# Changing a nanobody against a Clostridium beijerinckii DUF2812 domain-containing protein

Target, the DUF2812 domain-containing protein: MFGTKYIMSKGLSFAEYEEMQMLSEYASRGWKLEKFAFMGYKLKKAEPEKLQYALDYRINPDEEYFSYFNEAGWTNVCSIGNIIHIFSAPEGTKKFILIMILK

Starting nanobody, numbered sequentially along its chain: QVQLQESGGGLVQAGGSLRLSCAASGGITSSYGMAWFRQAPGKAREFAAGINAEDGDADYEDSVKGRFTISRDNAKNTMYLQMNSLKPEDTAVYYCAAARIPFNPFTGPAEGIQYWGKGTQVTVSS

Predicted complex (target, then binder):
Amino acid sequence: MFGTKYIMSKGLSFAEYEEMQMLSEYASRGWKLEKFAFMGYKLKKAEPEKLQYALDYRINPDEEYFSYFNEAGWTNVCSIGNIIHIFSAPEGTKKFILIMILK
Amino acid sequence: QVQLQESGGGLVQAGGSLRLSCAASGGITSSYGMAWFRQAPGKAREFAAGINAEDGDADYEDSVKGRFTISRDNAKNTMYLQMNSLKPEDTAVYYCAAARIPFNPFTGPAEGIQYWGKGTQVTVSS
Repeated sequence: MFGTKYIMSKGLSFAEYEEMQMLSEYASRGWKLEKFAFMGYKLKKAEPEKLQYALDYRINPDEEYFSYFNEAGWTNVCSIGNIIHIFSAPEGTKKFILIMILK
Repeated sequence: QVQLQESGGGLVQAGGSLRLSCAASGGITSSYGMAWFRQAPGKAREFAAGINAEDGDADYEDSVKGRFTISRDNAKNTMYLQMNSLKPEDTAVYYCAAARIPFNPFTGPAEGIQYWGKGTQVTVSS
């Protein structure tokens, strides 16, 4: 109950990078992204961790889509509508954009 | 054509309870997420509690956790906010809001709050 937190999104179309940075800052303070919530995010209390977050748009992806990112150190955290997917990785992991190019 | 109608507000003493209702009509369906926002005098309108349309999961603003419970009756197309252990700080106009999910990824979730109710006043006296 007190181990969760809600934050409202400002909109992904124009603030995507800033929102992924916001999620990283919360993770460093012990609030890790759990899932999408009403117009925003649900975070869960956890040990502070230096994480980077990234978002990808892919309509109804197959298992190989997730496997490509996972093999590079990026784990799918949550998705909405099977279209918008947020991944996390430890700080210092190979940049998300380089992984997308290899696909 | 789409309307949200709040009811159940009023004056109550600190420690008391109220139950707010939000009846939805005119094409709002179970594919919409719904939420309560509140606006205290002199402050911005802020999120209080919400329900995700996809899985029905509820989320709460920190100051109301454990005291407020949001629920939804899909058959009646009505959302409720049970407010217990009310405090003077809970005094506000409470608004019902609806947002479509899933959304078009190019427009982002900020455009997703399509409908607002007119609000219902809750006043908690000390």

All structures and binding outcomes here are computed, not measured.

## Trial 1: A99V, F106L, P109R

For A99V, F106L and P109R, the model expects binding to fall sharply. In the starting design, which remains the current lead, the CDR3 loop sets A99 against target F38 and M39 and P109 against target M39, while the F106 backbone hydrogen-bonds to target S13. The variant cannot be placed reliably, so crowding near target M39 is only a possible cause.

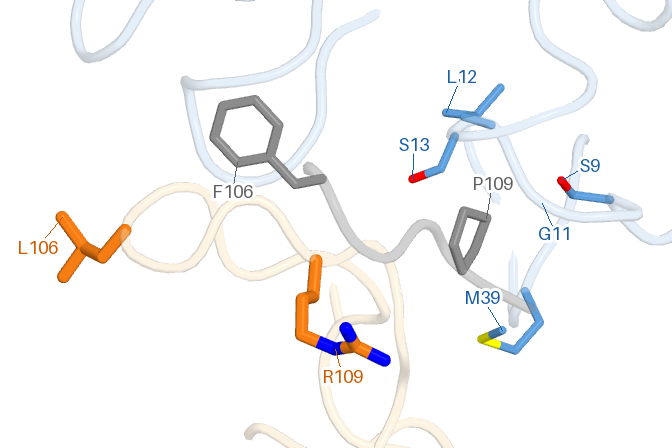
F106L and P109R overlaid on the earlier pose, with old side chains gray, new ones orange, and target residues including L12, S13 and M39 blue. Throughout, dashed lines are the polar contacts of just the one model drawn; the discussion ignores those that don't recur across predictions.

## Trial 2: G33A, I101L, F103W

Against the current lead, G33A, I101L and F103W give weaker predicted binding. A33 in CDR1 presses more closely on target F38, and W103 in CDR3 reaches target M39 as well as I80. However, L101 loses the hold that isoleucine has on target I80. The added contacts apparently do not compensate, though no single change can be blamed.

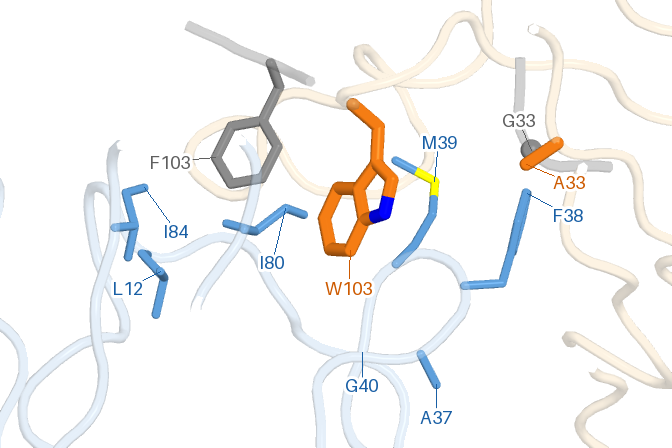
F103W and G33A near target F38, M39 and I80.

## Trial 3: D55N, D57R, A99I

In this binder, D55N, D57R and A99I greatly reduce predicted binding. The lead's CDR2 forms salt bridges from D55 to target K35 and from D57 to target K35 and K42. The variant has no dependable pose. Removing one negative charge and reversing another probably suits these lysines poorly, and I99 may also crowd target F38.

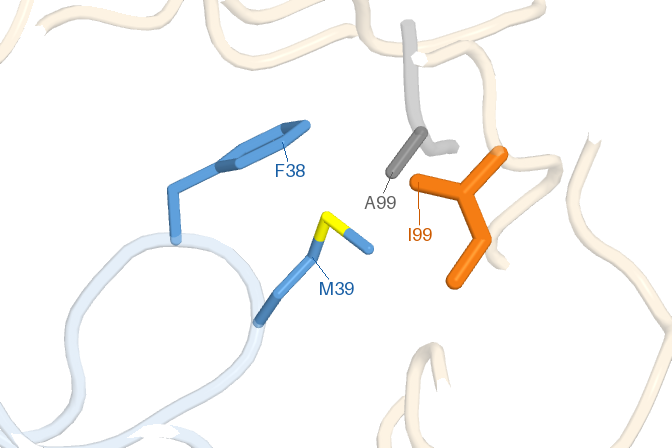
A99I with target F38 and M39.

## Trial 4: P109F, I113T

For P109F and I113T, the model expects binding to fall. In CDR3, F109 keeps the contact with target M39 and adds target S9, but the smaller, polar T113 lets go of target F38. The nanobody shifts, and its framework residue F47 leaves target M8 and F38. The lost hydrophobic packing may outweigh the gains.

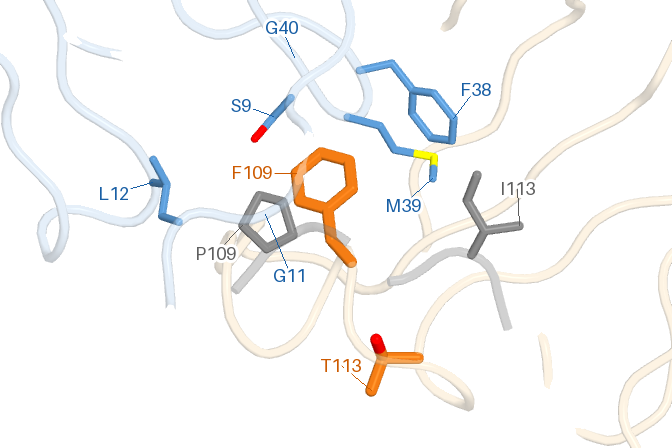
P109F and I113T beside target S9, F38 and M39.

## Trial 5: F106K, G108D, G112K

Compared with the current lead, F106K, G108D and G112K are predicted to be far worse. In the lead, G108 has no stable partner and G112 only grazes target M39. Adding charges while removing flexible glycines could distort CDR3, but the variant's placement is too uncertain to show this.

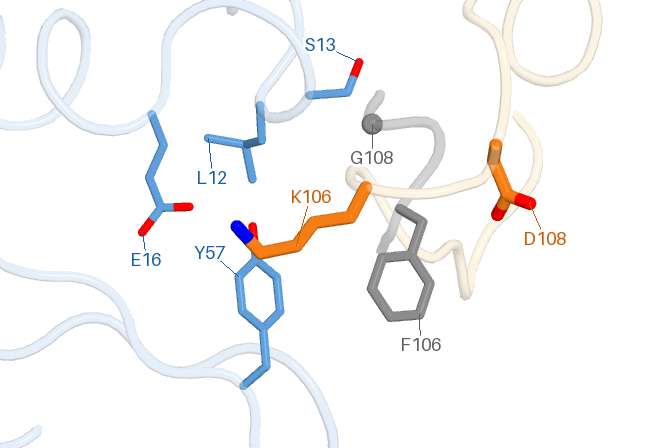
F106K and G108D with target L12, S13, E16 and Y57.

## Trial 6: N104G, F106Y

In this binder, N104G and F106Y leave predicted binding about the same. N104 has no lasting contact to lose, while position 106 gives up its backbone hydrogen bond to target S13. Both new residues brush target Y57. The exchange seems roughly even, and the lead is retained.

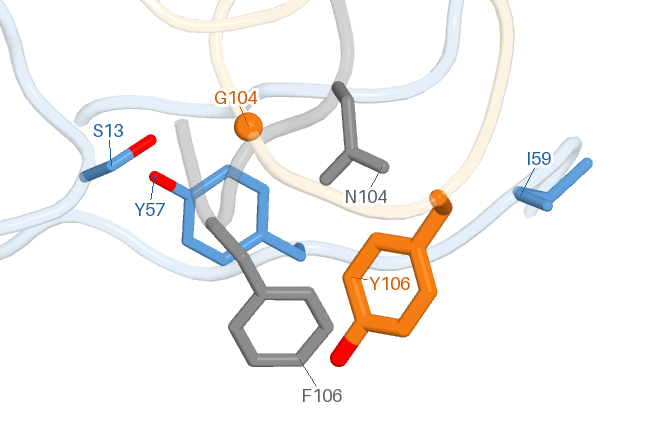
F106Y and N104G near target S13, Y57 and I59, with the old binder overlaid on the new pose.

## Trial 7: N52E, E54D

For N52E and E54D in CDR2, the model expects binding to weaken. E52 trades a hydrogen bond to the target F36 backbone for a salt bridge with target K35 and contact with target A37. Binder D55 meanwhile loses its own bridge to that lysine. The shorter D54 no longer holds target I80 or the G81 backbone, suggesting that reach matters as well as charge.

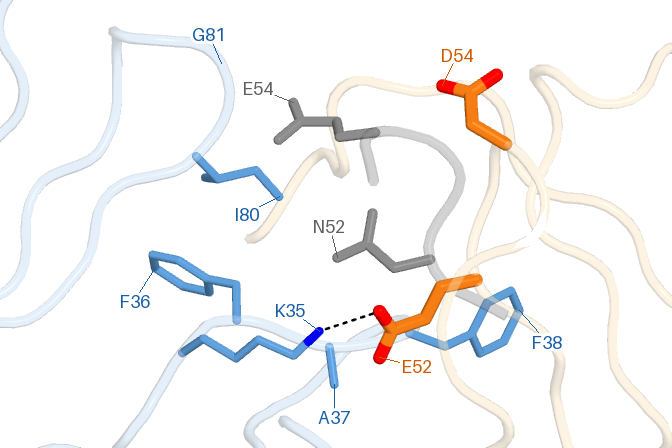
N52E and E54D among target K35, F36, I80 and G81.

## Trial 8: D55E, D57E

Relative to the current lead, D55E and D57E give much weaker predicted binding. No credible pose emerges, although both changes preserve charge. Glutamate is one methylene longer than aspartate, so the salt bridges to target K35 and K42 may depend on a short side chain at one or both positions.

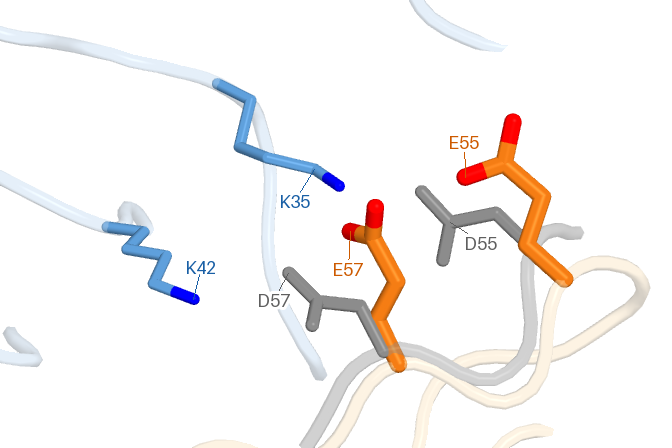
D57E and D55E overlaid on the earlier pose beside target K35 and K42.

## Trial 9: F103K, F106Y, P109G

In this binder, F103K, F106Y and P109G boost predicted binding, and the variant becomes the current lead. Y106 rests against target L12 and adds a main-chain hydrogen bond to the backbone of target S13. K103 and G109 surrender packing against target I80 and M39, respectively, and make only light contacts. A more flexible CDR3 may settle better here, but the credit belongs to the combination.

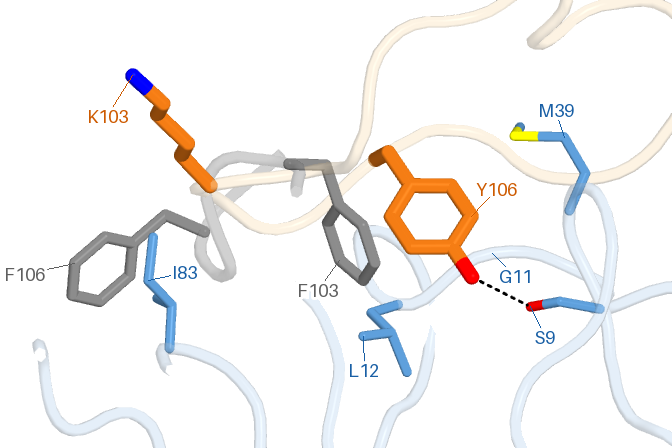
F106Y and F103K near target L12, M39 and I83, with the old binder overlaid on the new pose.

## Trial 10: A35G, I51F, A99V

For A35G, I51F and A99V, the model expects binding to drop steeply. G35 in CDR1 lacks the methyl group that meets target F38, and F51 in CDR2 remains at the fringe of that ring. V99 still contacts target F38 and M39, but the nanobody shifts and its I113 loses target F38. The fit around this ring appears sensitive to side-chain size.

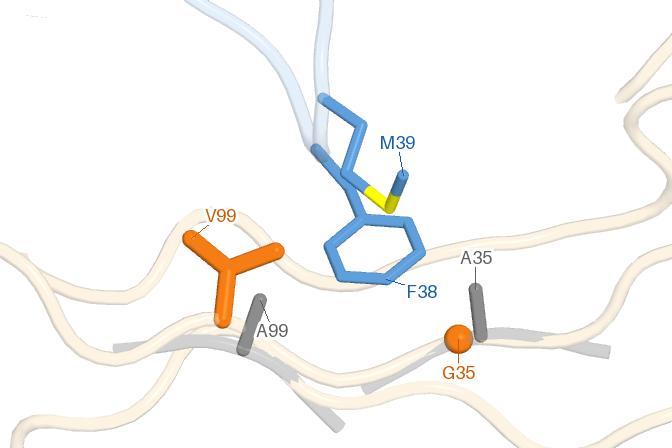
A99V and A35G beside target F38 and M39.

## Trial 11: N104G

Against the current lead, N104G is predicted to bind better and is carried forward. The contacts do not explain why: glycine merely skims target Y57 and I84, where asparagine skims target Y57, and binder Y106 loses a backbone hydrogen bond to target S13. Glycine may ease the loop's turn. Its pairing with F106Y is neutral in trial 6, so the benefit may depend on neighbouring residues.

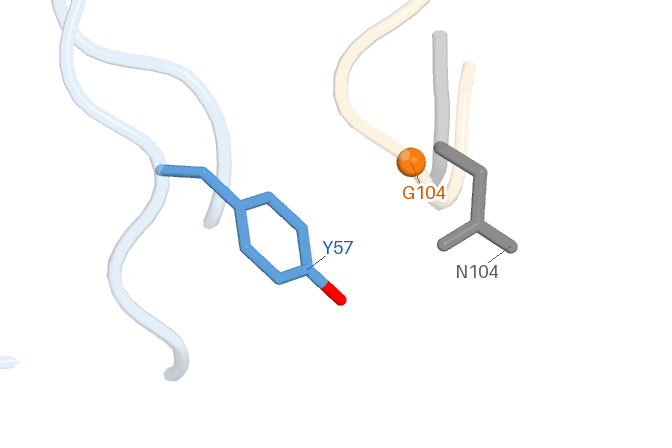
N104G with target Y57.

## Trial 12: G50A, D59S, Y106E

In this binder, G50A, D59S and Y106E sharply reduce modelled binding. In CDR2, S59 keeps target Y6 but loses the salt bridge to target K42. A50 meets target F38 while framework F37 and F47 lose it, as though the new methyl displaces them. E106, like the tyrosine before it, makes only glancing contacts, but brings a charge near the nonpolar target L12 and I84.

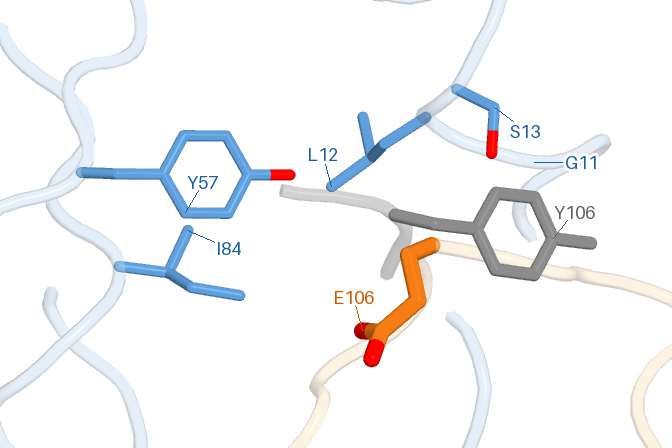
Y106E among target L12, S13, Y57 and I84.

## Trial 13: G33D

For G33D alone, the model expects a large fall in binding. Glycine scarcely reaches target F38, whereas aspartate lies against it, and binder E54 loses its packing with target I80. A carboxylate pressed against a nonpolar ring probably sheds water without gaining a polar partner, making this closer contact costly.

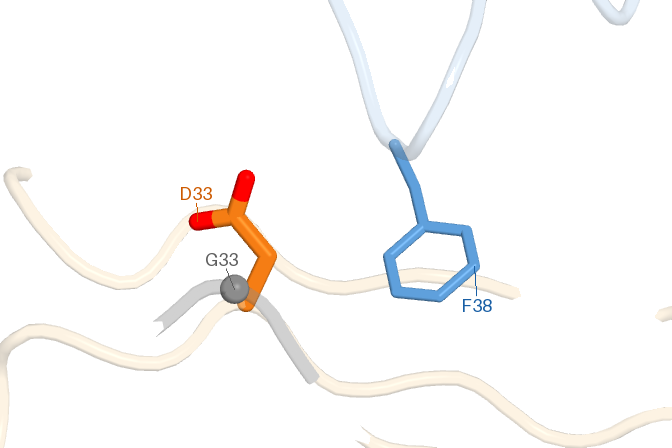
G33D beside target F38.

## Trial 14: G33D, P102V, P105I

Compared with the current lead, G33D, P102V and P105I give far poorer predicted binding. D33 again meets target F38, and the nanobody moves. In CDR3, P102 contacts target I80 and P105 contacts target Y57, but neither replacement finds a steady partner. Because G33D is so damaging alone, the other changes cannot be judged here.

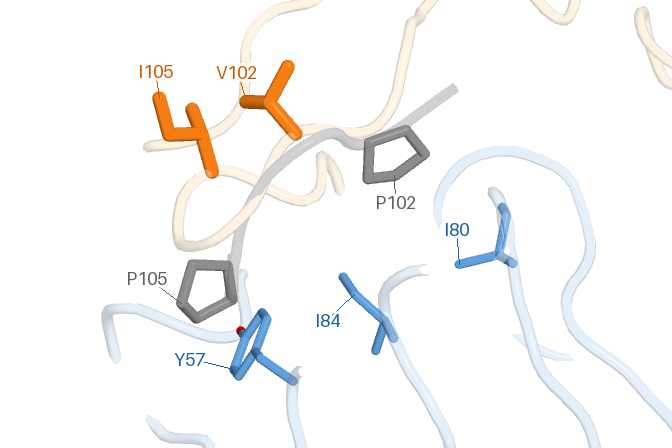
P102V and P105I with target Y57, I80 and I84.

## Trial 15: G33D, P102V

In this binder, G33D and P102V strongly reduce predicted binding. The pose again shifts, with D33 against target F38, binder F47 off that ring and V102 away from target I80. Keeping P105 does not rescue the design, which fits G33D being a shared cause.

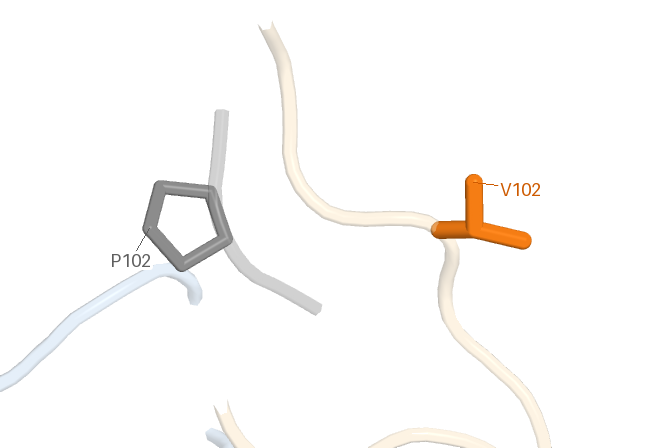
P102V with the old binder overlaid on the new pose and no target residue near enough to draw.

## Trial 16: P105I, Q114D

For P105I and Q114D, the model expects binding to rise, and both join the current lead. Where proline leans on target Y57, I105 nestles among target S9, L12, F36, M39 and G40. Its backbone hydrogen-bonds with that of target L12, and binder Y106 pairs likewise with target L12 and S13.

Replacing proline frees a backbone NH and relaxes the chain, which plausibly allows this pairing while isoleucine fills a hydrophobic patch. Position 114 has no stable contact before or after, so P105I is the likelier contributor, although the trial does not separate them.

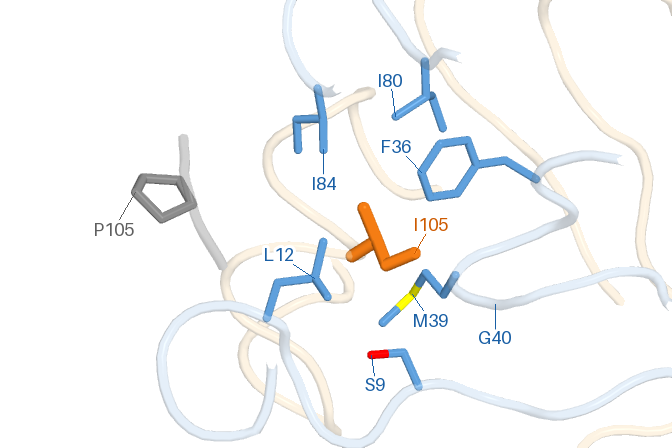
P105I among target S9, L12, F36, M39 and G40, with the old binder overlaid on the new pose.

## Trial 17: A35I, I105T

Relative to the current lead, A35I and I105T are predicted to be much worse, and no trustworthy pose results. I35 may be too bulky for alanine's place against target F38, while T105 offers less nonpolar surface to target L12, F36 and M39. Either could account for the loss.

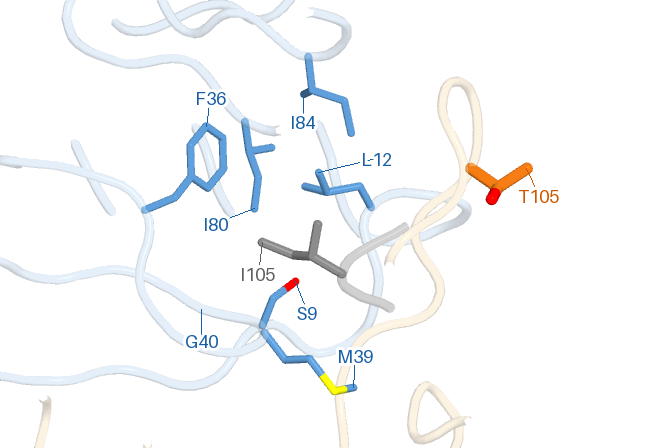
I105T overlaid on the earlier pose near target L12, F36 and M39.

## Trial 18: G112L

In this binder, G112L greatly reduces predicted binding. Both residues make only slight contact with target M39, and binder D62 even regains a salt bridge with target K5, so the contacts offer no explanation. CDR3 may need glycine's small size or backbone freedom here, which would also fit trial 5.

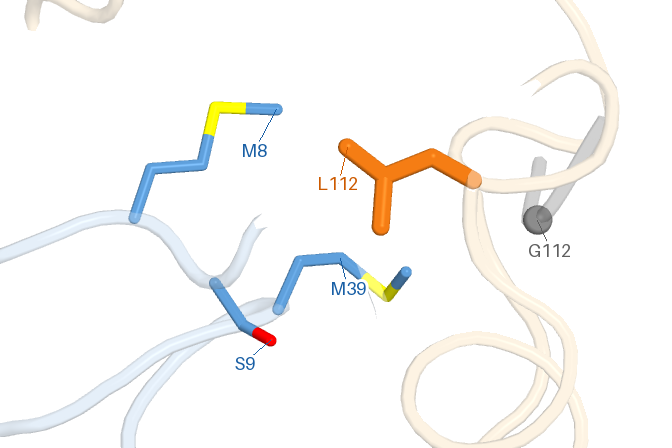
G112L near target M8, S9 and M39.

## The resulting design

The best design comes from trial 16 and is predicted to bind far better than the start. It carries F103K, N104G, P105I, F106Y, P109G and Q114D, all in CDR3.

Final sequence: QVQLQESGGGLVQAGGSLRLSCAASGGITSSYGMAWFRQAPGKAREFAAGINAEDGDADYEDSVKGRFTISRDNAKNTMYLQMNSLKPEDTAVYYCAAARIPKGIYTGGAEGIDYWGKGTQVTVSS

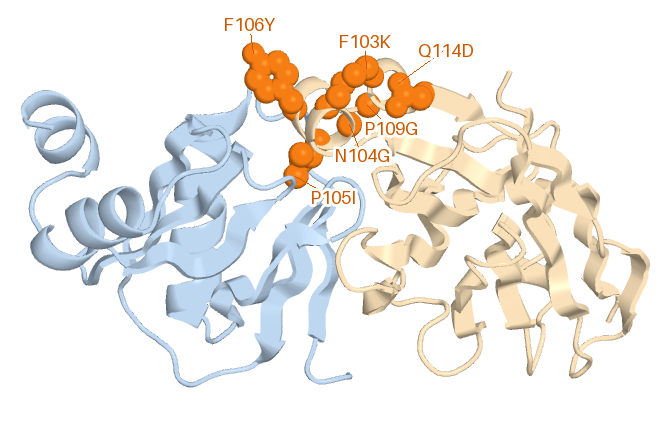
The final complex, with the target pale blue, the binder pale orange and side chains that differ from the start as orange spheres.

## What this target wants from a binder

The predictions favor a close, nonpolar fit around target F38 and M39. The binder supplies it with small A35 and A99, aromatic F37 and F47, and aliphatic I113, while G33 and G50 appear to leave room. At target K35 and K42, they favor short acidic side chains at binder positions 55, 57 and 59. Binder N52 and E54 add hydrogen bonds to the target backbone, and binder I101 and P102 cover target I80, I83 and I84.

In CDR3, the favored combination has a hydrophobic I105, an aromatic Y106 and glycines at 104, 109 and 112, with the loop backbone paired to target L12 and S13.

The predictions argue most directly against aspartate at binder position 33 and leucine at 112, each tested alone. Combined changes also caution against extra bulk around target F38, against lengthening or neutralizing the CDR2 aspartates, and against polar replacements for binder I105 or I113.